# An antibody Fv against a Streptomyces DUF6233 protein

The site on this DUF6233 domain-containing protein from Streptomyces posed a problem of mixed chemistry. One helix displayed acidic, basic and aliphatic side chains close together, and a neighbouring strand held an arginine between two prolines. A binder had to cover the nonpolar surface while accommodating charges of both signs.

Target sequence: MARRPAPRMPDWKLEVHRTGYGPRPFRVHVGHCPDAHGEELTRQEALRLLADGIEACPFCGPDRELRIDGAA

Starting Fv: VH: QVQLQESGPGLVKPSETLSLTCSISGVSISDYKHSWIRQSPGKGLEWIGYIRSNGIIDYNPSLKSRLTISVDTSKNQFSLKITSVTAADTAVYYCASRKRNGGLGFAYWGQGTPVTVSS VL: EIVLTQSPATLSVSPGGRASLSCRASQSVGLLFSWYQQKPGQAPRLVIYGGSFRNTDISPRFSGSRSGTDFNLTISRMQSGDFAVYFCQQDLLDPWTFGQGTKLEIK

Folding the sequences together gives this model.
């Protein structure tokens, strides 16, 4: 399984939740995650968001996919 | 609630070391990520460095050889030292913080402390 | 280093009017982008983070948007407290950088 729909799917997405104060970032996902809805992210954006403490989705593991050792 | 306050000498002689402390009250320093930012008429706002939630420190590469940023969790403080200062280091110095979890952008700032490098 | 270019340098708007401030990044910064307001003698105040998310207690009259590397801050129904200098900022790549500011003044 070396090929996935990489050209038409972003590698990462940012899940955003709506709150009484407007939308807020919630989780980073791998782009094919069934729960991934929201803004497309580049690799650098995903790395920075995770480094700044945005939660990695525990089910799709974007931090493991990005090989972030010891990242918060 | 969260309050940040810069402190240190307002006048520093050329070639000496600029040393500033940011004191944090109302919260634990460990629950936030922190930065030093300075502002001058010539260069505007300039990022100096950043303390990540895991304690790793990122420095502005243009200043890195002269910078030391450190954290004292027991005093709820973090500090900035810039060695070998020149007139180009004259600025208002701010400390700023963002929440460790989910914080994007710096929502909390000190009032700023002016530092002049002059003979 | 990512350069943020703000325009215009000064913008004059009547009270009750609408302001649109522009910031262009020299390369993509995505969502790692914020807007700050600064009044004389005060520290910067976070208005927008993540490109378009309003900070706590920021009026819905403030709206941030992005198109590629171009970012806009829109302020509707301008009030006296909105006249200030506004800075854009990116925190995707080190060194983190700020724009040079847009002064929003009363017409």
């Amino acid at each position: 399984m070396a090929r996935r729909p990489a050209p038409r799917m972003p590698d990462w997405k940012l899940e955003v939740h709506r709150t009484g104060y407007g939308p807020r970032p919630f989780r980073v996902h791998v782009g094919h995650c069934p729960d991934a809805h929201g803004e497309e992210l580049t690799r650098q954006e995903a790395l920075r968001l995770l480094a700044d403490g945005i939660e990695a989705c525990p089910f799709c593991g974007p931090d493991r996919e990005l090989r972030i050792d010891g990242a918060a | 609630q969260v309050q940040l306050q810069e402190s240190g000498p307002g006048l520093v002689k050329p070639s000496e070391t600029l040393s500033l402390t940011c004191s944090i009250s109302g919260v634990s320093i460990s629950d936030y990520k922190h930065s030093w930012i300075r502002q001058s008429p010539g260069k505007g706002l300039e990022w100096i460095g950043y303390i990540r939630s895991n304690g790793i420190i990122d420095y502005n590469p243009s200043l890195k050889s002269r910078l030391t940023i450190s954290v004292d969790t027991s005093k709820n403080q973090f500090s900035l030292k810039i060695t070998s200062v020149t007139a180009a280091d004259t600025a208002v110095y701010y400390c700023a913080s963002r929440k460790r979890n989910g914080g994007l952008g710096f929502a909390y700032w000190g009032q700023g402390t002016p530092v002049t490098v002059s003979s | 280093e990512i350069v943020l270019t703000q325009s215009p340098a000064t913008l004059s708007v009547s009270p009750g009017g609408r302001a649109s401030l522009s910031c262009r990044a020299s390369q993509s910064v995505g969502l790692l982008f914020s807007w700050y307001q600064q009044k004389p003698g005060q520290a910067p105040r976070l208005v927008i983070y993540g490109g378009s998310f309003r900070n706590t207690d920021i009026s819905p009259r403030f709206s941030g948007s992005r198109s590629g590397t171009d970012f806009n801050l829109t302020i509707s129904r301008m009030q006296s407290g909105d006249f200030a200098v506004y800075f854009c900022q990116q925190d995707l790549l080190d060194p983190w950088t700020f724009g040079q500011g847009t002064k929003l003044e009363i017409k």

Residues are numbered sequentially along each chain, not by an antibody convention. Binding was never measured; every structure and effect described here was computed by structure prediction.

In the starting model, heavy Lys33, Tyr50 and Arg98 converged on target Asp52, while light Asp94 and Trp96 engaged target Arg48. Light Leu31, Leu32 and Leu92 covered the helix and its surroundings, and light Tyr49 and Phe53 lay against the strand. Each variant was built on the current lead, initially this design, and compared with it.

## Heavy Ser53Met + heavy Gly103Tyr

With heavy Ser53Met + Gly103Tyr, predicted binding was essentially unchanged. The serine had no stable partner, and the methionine only grazed target Ala51 and Asp52. The tyrosine rested against target Arg24, but light Leu32 lost contact with target Leu49, possibly offsetting that gain. Neither mutation was kept.

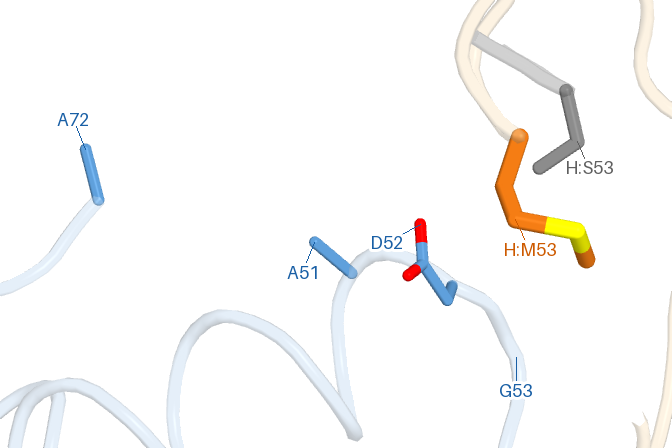
Heavy Ser53Met near target Ala51, Asp52 and Gly53, with the old side chain gray, the new one orange and target residues blue. Dashes in these pictures mark polar contacts in a single prediction; some don't hold up in repeat predictions, and the text doesn't count them.

## Light Gly30Asn + light Leu31Val

Light Gly30Asn + Leu31Val was predicted to weaken binding and was discarded. The glycine backbone had hydrogen-bonded to target Glu45, and the leucine had covered target Leu14, Glu39 and Leu41. A shorter valine might reach that patch less well, but the variant could not be placed reliably, so its contacts remained unknown.

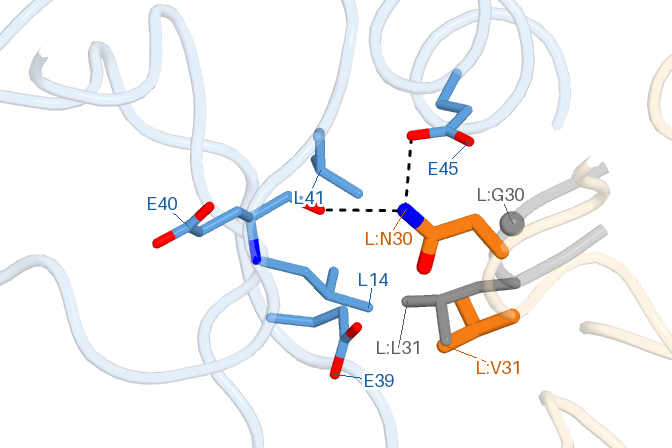
Light Gly30Asn + Leu31Val with target Leu14, Glu39, Leu41 and Glu45.

## Heavy Tyr50Ile + heavy Arg100Lys + light Gly30Val

Predicted affinity decreased sharply with these mutations, and no dependable binding geometry emerged. Isoleucine lacked the hydroxyl with which heavy Tyr50 had bonded to target Asp52, and valine added a branched side chain where the light backbone had met target Glu45. Either might have mattered more than the conservative change at heavy Arg100, on the fringe of the interface. The starting design remained the current lead.

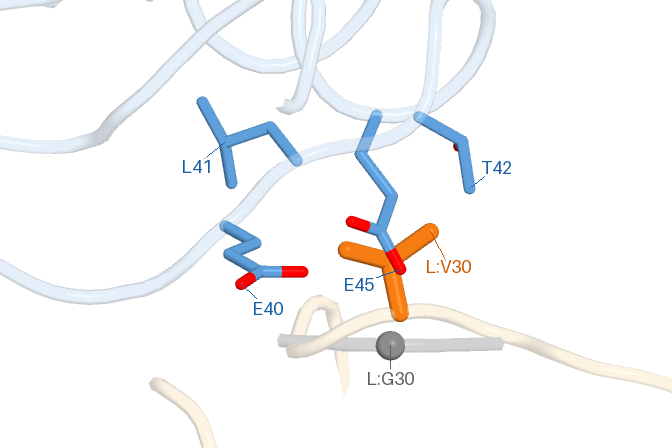
Light Gly30Val, laid onto the earlier design's pose, beside target Glu40, Leu41, Thr42 and Glu45.

## Heavy Arg98Tyr + light Ser28Lys + light Leu32Lys

The modelled interaction got weaker with this combination, which was dropped. Tyrosine could not reproduce the salt bridge from heavy Arg98 to target Asp52, while light Ser28 had no lasting contact to lose. Light Leu32 had sat against target Glu45, Arg48 and Leu49, where a lysine might be costly to bury. The variant's orientation was too uncertain to check these ideas.

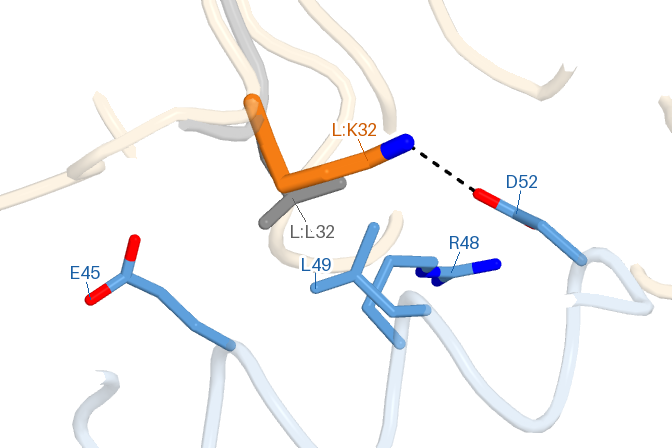
Light Leu32Lys with target Glu45, Arg48, Leu49 and Asp52.

## Heavy Ser53Phe + heavy Asn101Gly + light Leu93Thr

This set was predicted to strengthen binding. Heavy Phe53 lay against target Ala51 and Asp52, which the serine had not engaged. Heavy Gly101 formed a backbone-to-backbone hydrogen bond with target Asp52, perhaps through the conformational freedom of glycine, where asparagine had only skimmed target Gly53. Light Thr93 turned a marginal contact with target Gln44 into a hydrogen bond, offering the amide a polar partner.

Heavy Tyr50 switched its hydrogen bond from target Asp52 to Arg48, and light Phe53 and Arg54 gained contacts with target Arg24, although heavy Lys33 and light Gly30 each lost a hydrogen bond. No single mutation could be credited, and all three passed into the current lead.

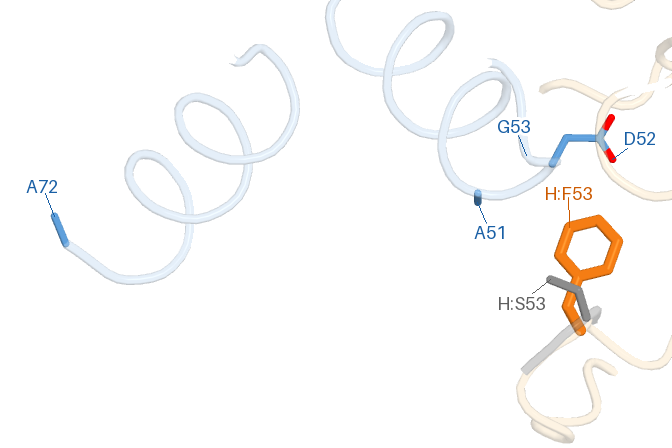
Heavy Ser53Phe beside target Ala51, Asp52 and Gly53.

## Heavy Arg98Lys + light Leu31Ile

Heavy Arg98Lys + light Leu31Ile improved predicted binding, and both mutations were carried forward. The lysine preserved the salt bridge to target Asp52, despite lying near the like-charged Arg48. The isoleucine retained contact with target Leu41 and a backbone hydrogen bond to Glu45, but left Glu39.

Elsewhere, heavy Leu104 reached target Ile54 and light Phe53 reached target Leu14, while heavy Phe53 drew back from target Ala51. The benefit may therefore have been indirect, arising from a better nonpolar fit.

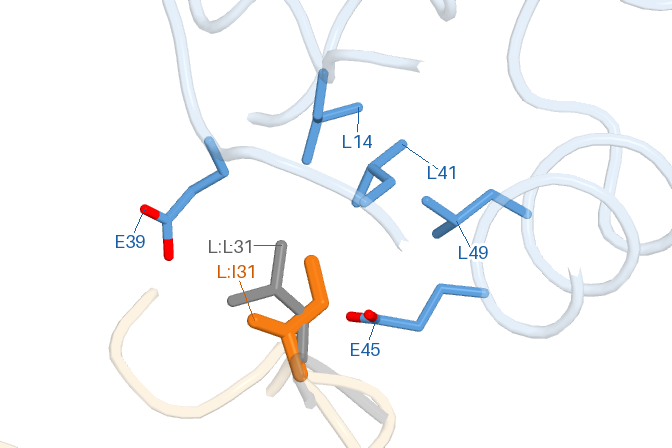
Light Leu31Ile among target Leu14, Glu39, Leu41, Glu45 and Leu49.

## Heavy Gly102Tyr + light Thr56Asn

Predicted affinity stayed about level after heavy Gly102Tyr + light Thr56Asn. The tyrosine brushed target Pro25 from a previously unengaged position, and the asparagine hydrogen-bonded to target Arg24, which threonine had scarcely reached. Such a bond may gain little if it merely replaces one to water. The current lead was retained.

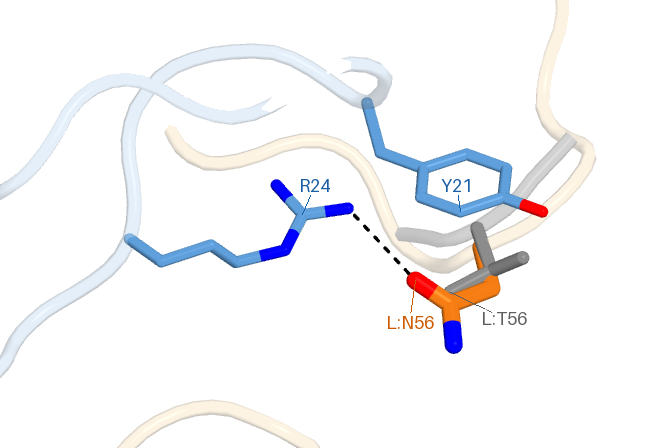
Light Thr56Asn near target Tyr21 and Arg24.

## Heavy Tyr50Asp + heavy Phe53Val + light Asp91Phe

Together these mutations reduced predicted binding, and none was kept. The shorter heavy-chain residues gave up the hydrogen bond from Tyr50 to target Arg48 and the faint contact of Phe53 with target Ala51. Light Phe91 maintained a backbone hydrogen bond to target Arg48 and removed a negative charge near target Asp52, but any electrostatic relief was apparently outweighed.

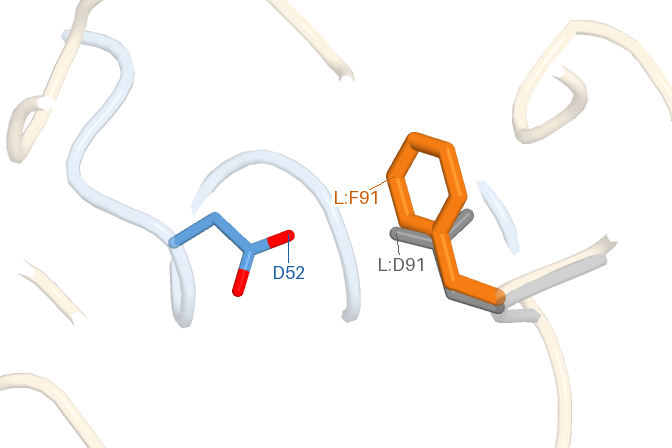
Light Asp91Phe beside target Asp52.

## Heavy Gly102Leu + light Leu92Val

The modelled interaction became much weaker with heavy Gly102Leu + light Leu92Val. Heavy position 102 had no persistent contact before or after. Light Leu92 had spanned target Gln44 and Glu45, whereas valine engaged only Gln44, albeit with an added backbone hydrogen bond. Light Thr93 also lost its bond to target Gln44, and heavy Leu104 left target Ile54. The reach of light Leu92 may thus have helped seat the helix. The variant was set aside.

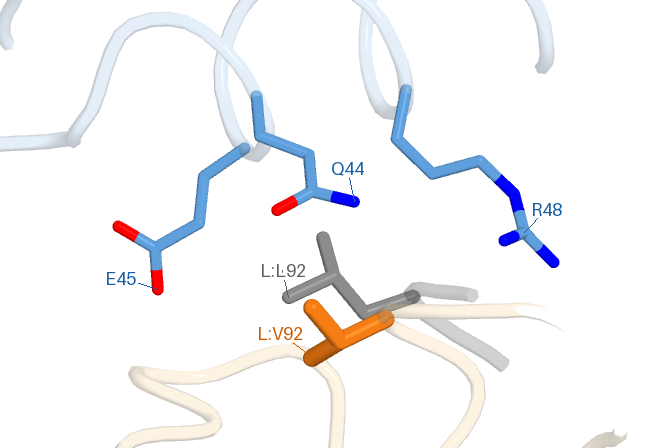
Light Leu92Val with target Gln44, Glu45 and Arg48.

## Heavy Gly101Asp + light Leu32Tyr + light Phe53Tyr

This variant left predicted binding about the same, although the Fv shifted on the target. Light Tyr32 lay along target Arg48 and Leu49 instead of Glu45 and Arg48, and hydrogen-bonded to target Asp52 and the Leu49 backbone. Against that, heavy Asp101 lost the backbone bond to target Asp52, heavy Lys33 and Lys98 lost their salt bridges to it, and light Tyr53 kept only target Pro23 from a broad patch. Gains and losses seemed to cancel, and the current lead stood.

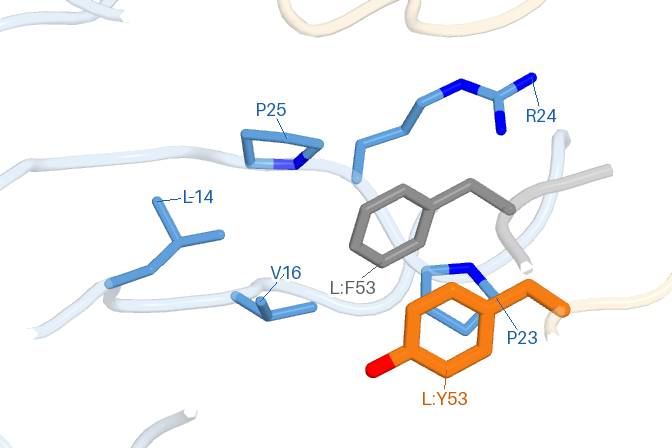
Light Phe53Tyr with target Leu14, Val16, Pro23, Arg24 and Pro25.

## Heavy Lys33Gln + light Leu92Trp

Heavy Lys33Gln + light Leu92Trp was predicted to weaken binding greatly and was not adopted. Glutamine removed a charge that had paired with target Asp52, and tryptophan may have been too bulky for the leucine's place against target Gln44 and Glu45. Without a trustworthy model of the complex, the cause remained open.

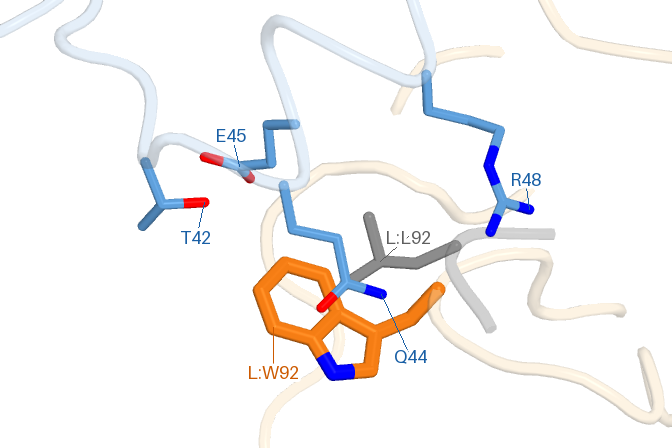
Light Leu92Trp near target Thr42, Gln44, Glu45 and Arg48.

## Heavy Arg100Lys + heavy Leu104Pro

Heavy Arg100Lys + Leu104Pro made little difference to predicted affinity. Lysine, like arginine, only skirted target Asp52 and Gly53. Proline kept the leucine's contact with target Leu49 but not those with Asp52 and Ile54, suggesting that these were dispensable. The current lead did not change.

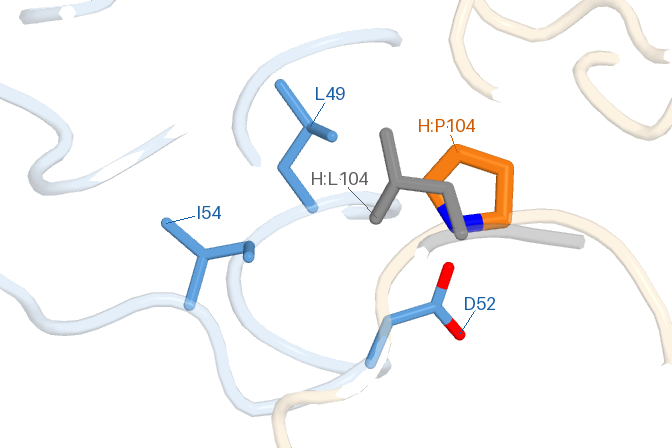
Heavy Leu104Pro with target Leu49, Asp52 and Ile54.

## Light Asn55Thr + light Trp96Tyr

The modelled interaction was about as strong after light Asn55Thr + Trp96Tyr, and neither was retained. Light position 55 stayed in marginal contact with target Arg24. The tyrosine hydrogen-bonded to target Arg48 where tryptophan had packed against it, and the backbone of light Leu92 gained a bond to the same arginine. Either aromatic residue seemed able to serve here.

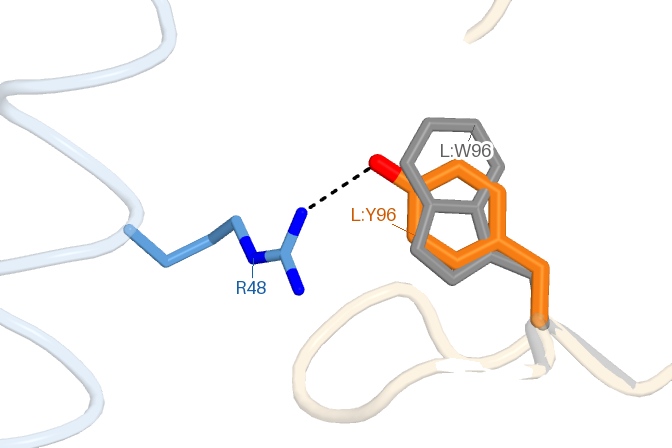
Light Trp96Tyr beside target Arg48.

## Heavy Gly102Ser + light Gly30Ser

Predicted binding was greatly reduced by heavy Gly102Ser + light Gly30Ser. Heavy Ser102 found no partner, whereas light Ser30 packed against and hydrogen-bonded to target Glu45, which glycine had only grazed. These local contacts did not explain the decline. Losses elsewhere might have contributed: light Leu92 left target Glu45, light Thr93 released target Gln44, and heavy Leu104 left target Ile54. The variant was discarded.

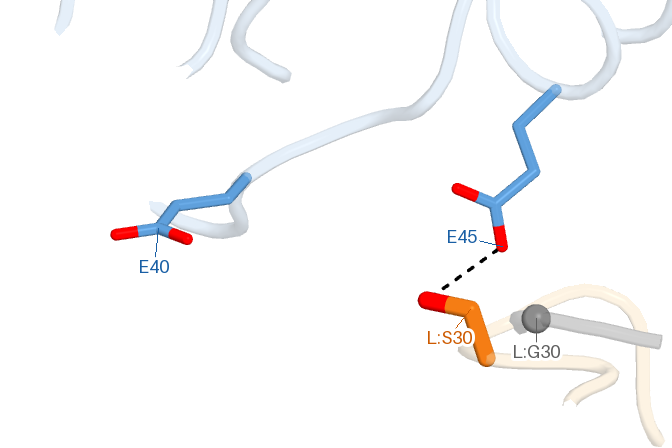
Light Gly30Ser near target Glu40 and Glu45.

## Heavy Lys98Pro + light Phe53Ile + light Thr93Ile

Predicted affinity fell steeply with these mutations, leaving the current lead in place. Proline could not replace the salt bridge from heavy Lys98 to target Asp52 and might have distorted the loop. The isoleucines removed a ring that had covered target Leu14, Val16 and Pro23 through Pro25, and a hydroxyl suited to target Gln44. The new complex was too poorly defined to separate these effects.

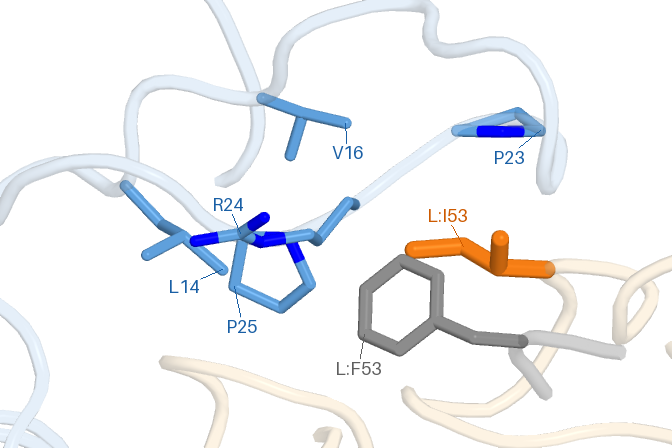
Light Phe53Ile with target Leu14, Val16, Pro23, Arg24 and Pro25.

## Heavy Lys33Thr + heavy Lys99Glu

Predicted affinity increased with heavy Lys33Thr + Lys99Glu, which became the current lead. Heavy Lys33 had paired with target Asp52 while lying close to the positive Arg48; threonine gave up both the attraction and the repulsion. Heavy Lys99 had hardly touched target Asp52, whereas glutamate formed a salt bridge with target Arg24.

The Fv also shifted. Heavy Arg52 bonded to the backbone of target Ala51, though it approached target Arg48, and heavy Phe53 settled on target Gly53. Heavy Lys98 lost its salt bridge, and heavy Leu104 left target Leu49 and Ile54. Better charge matching was a plausible cause, but neither mutation was tested alone.

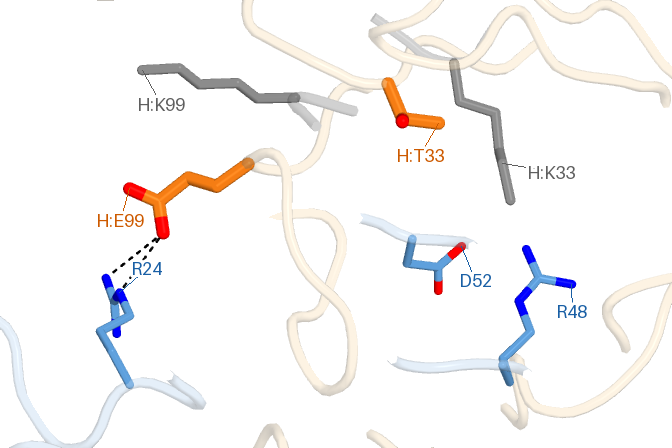
Heavy Lys33Thr + Lys99Glu with target Arg24, Arg48 and Asp52.

## The accumulated mutations

The best design overall carried heavy Lys33Thr + Ser53Phe + Arg98Lys + Lys99Glu + Asn101Gly and light Leu31Ile + Leu93Thr. Its predicted binding was far better than that of the starting Fv, with moderate confidence in the modelled interface.

Final Fv: VH: QVQLQESGPGLVKPSETLSLTCSISGVSISDYTHSWIRQSPGKGLEWIGYIRFNGIIDYNPSLKSRLTISVDTSKNQFSLKITSVTAADTAVYYCASKERGGGLGFAYWGQGTPVTVSS VL: EIVLTQSPATLSVSPGGRASLSCRASQSVGILFSWYQQKPGQAPRLVIYGGSFRNTDISPRFSGSRSGTDFNLTISRMQSGDFAVYFCQQDLTDPWTFGQGTKLEIK

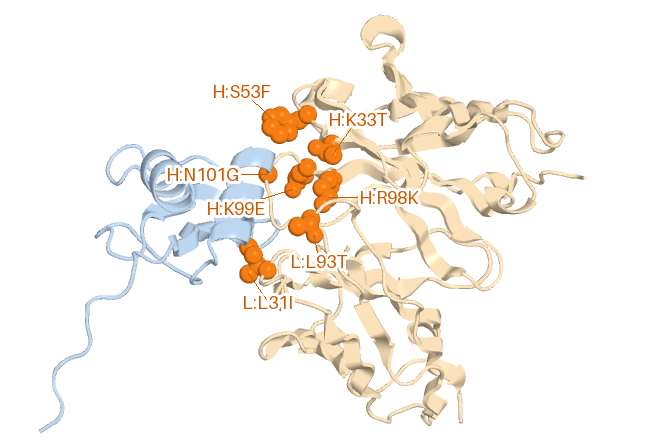
The whole final complex, with the target pale blue, the binder pale orange and side chains that differ from the start as orange spheres.

## What this target asked of a binder

Along the helix, the predictions favored aliphatic packing bordered by matched charges. Light Ile31, Leu32 and Leu92 covered target Leu41, Gln44, Glu45 and Leu49. Light Asp94 and an aromatic residue at light 96 met target Arg48, and light Arg66 paired with target Glu39.

Around target Asp52, they favored designs with an aromatic ring at heavy 53 and a backbone hydrogen bond from heavy Gly101; salt bridges to that aspartate appeared exchangeable. On the strand, the preferred arrangement paired an acid at heavy 99 with target Arg24 and set light Tyr49, light Phe53 and heavy Leu104 against the flanking prolines.

The predictions argued against adding a side chain at light Gly30, making light Leu92 smaller or larger, replacing heavy Tyr50, or putting tyrosine or proline at heavy 98. Every variant with such a change had weaker modelled binding, although each carried other mutations too, so these cautions remained inferences.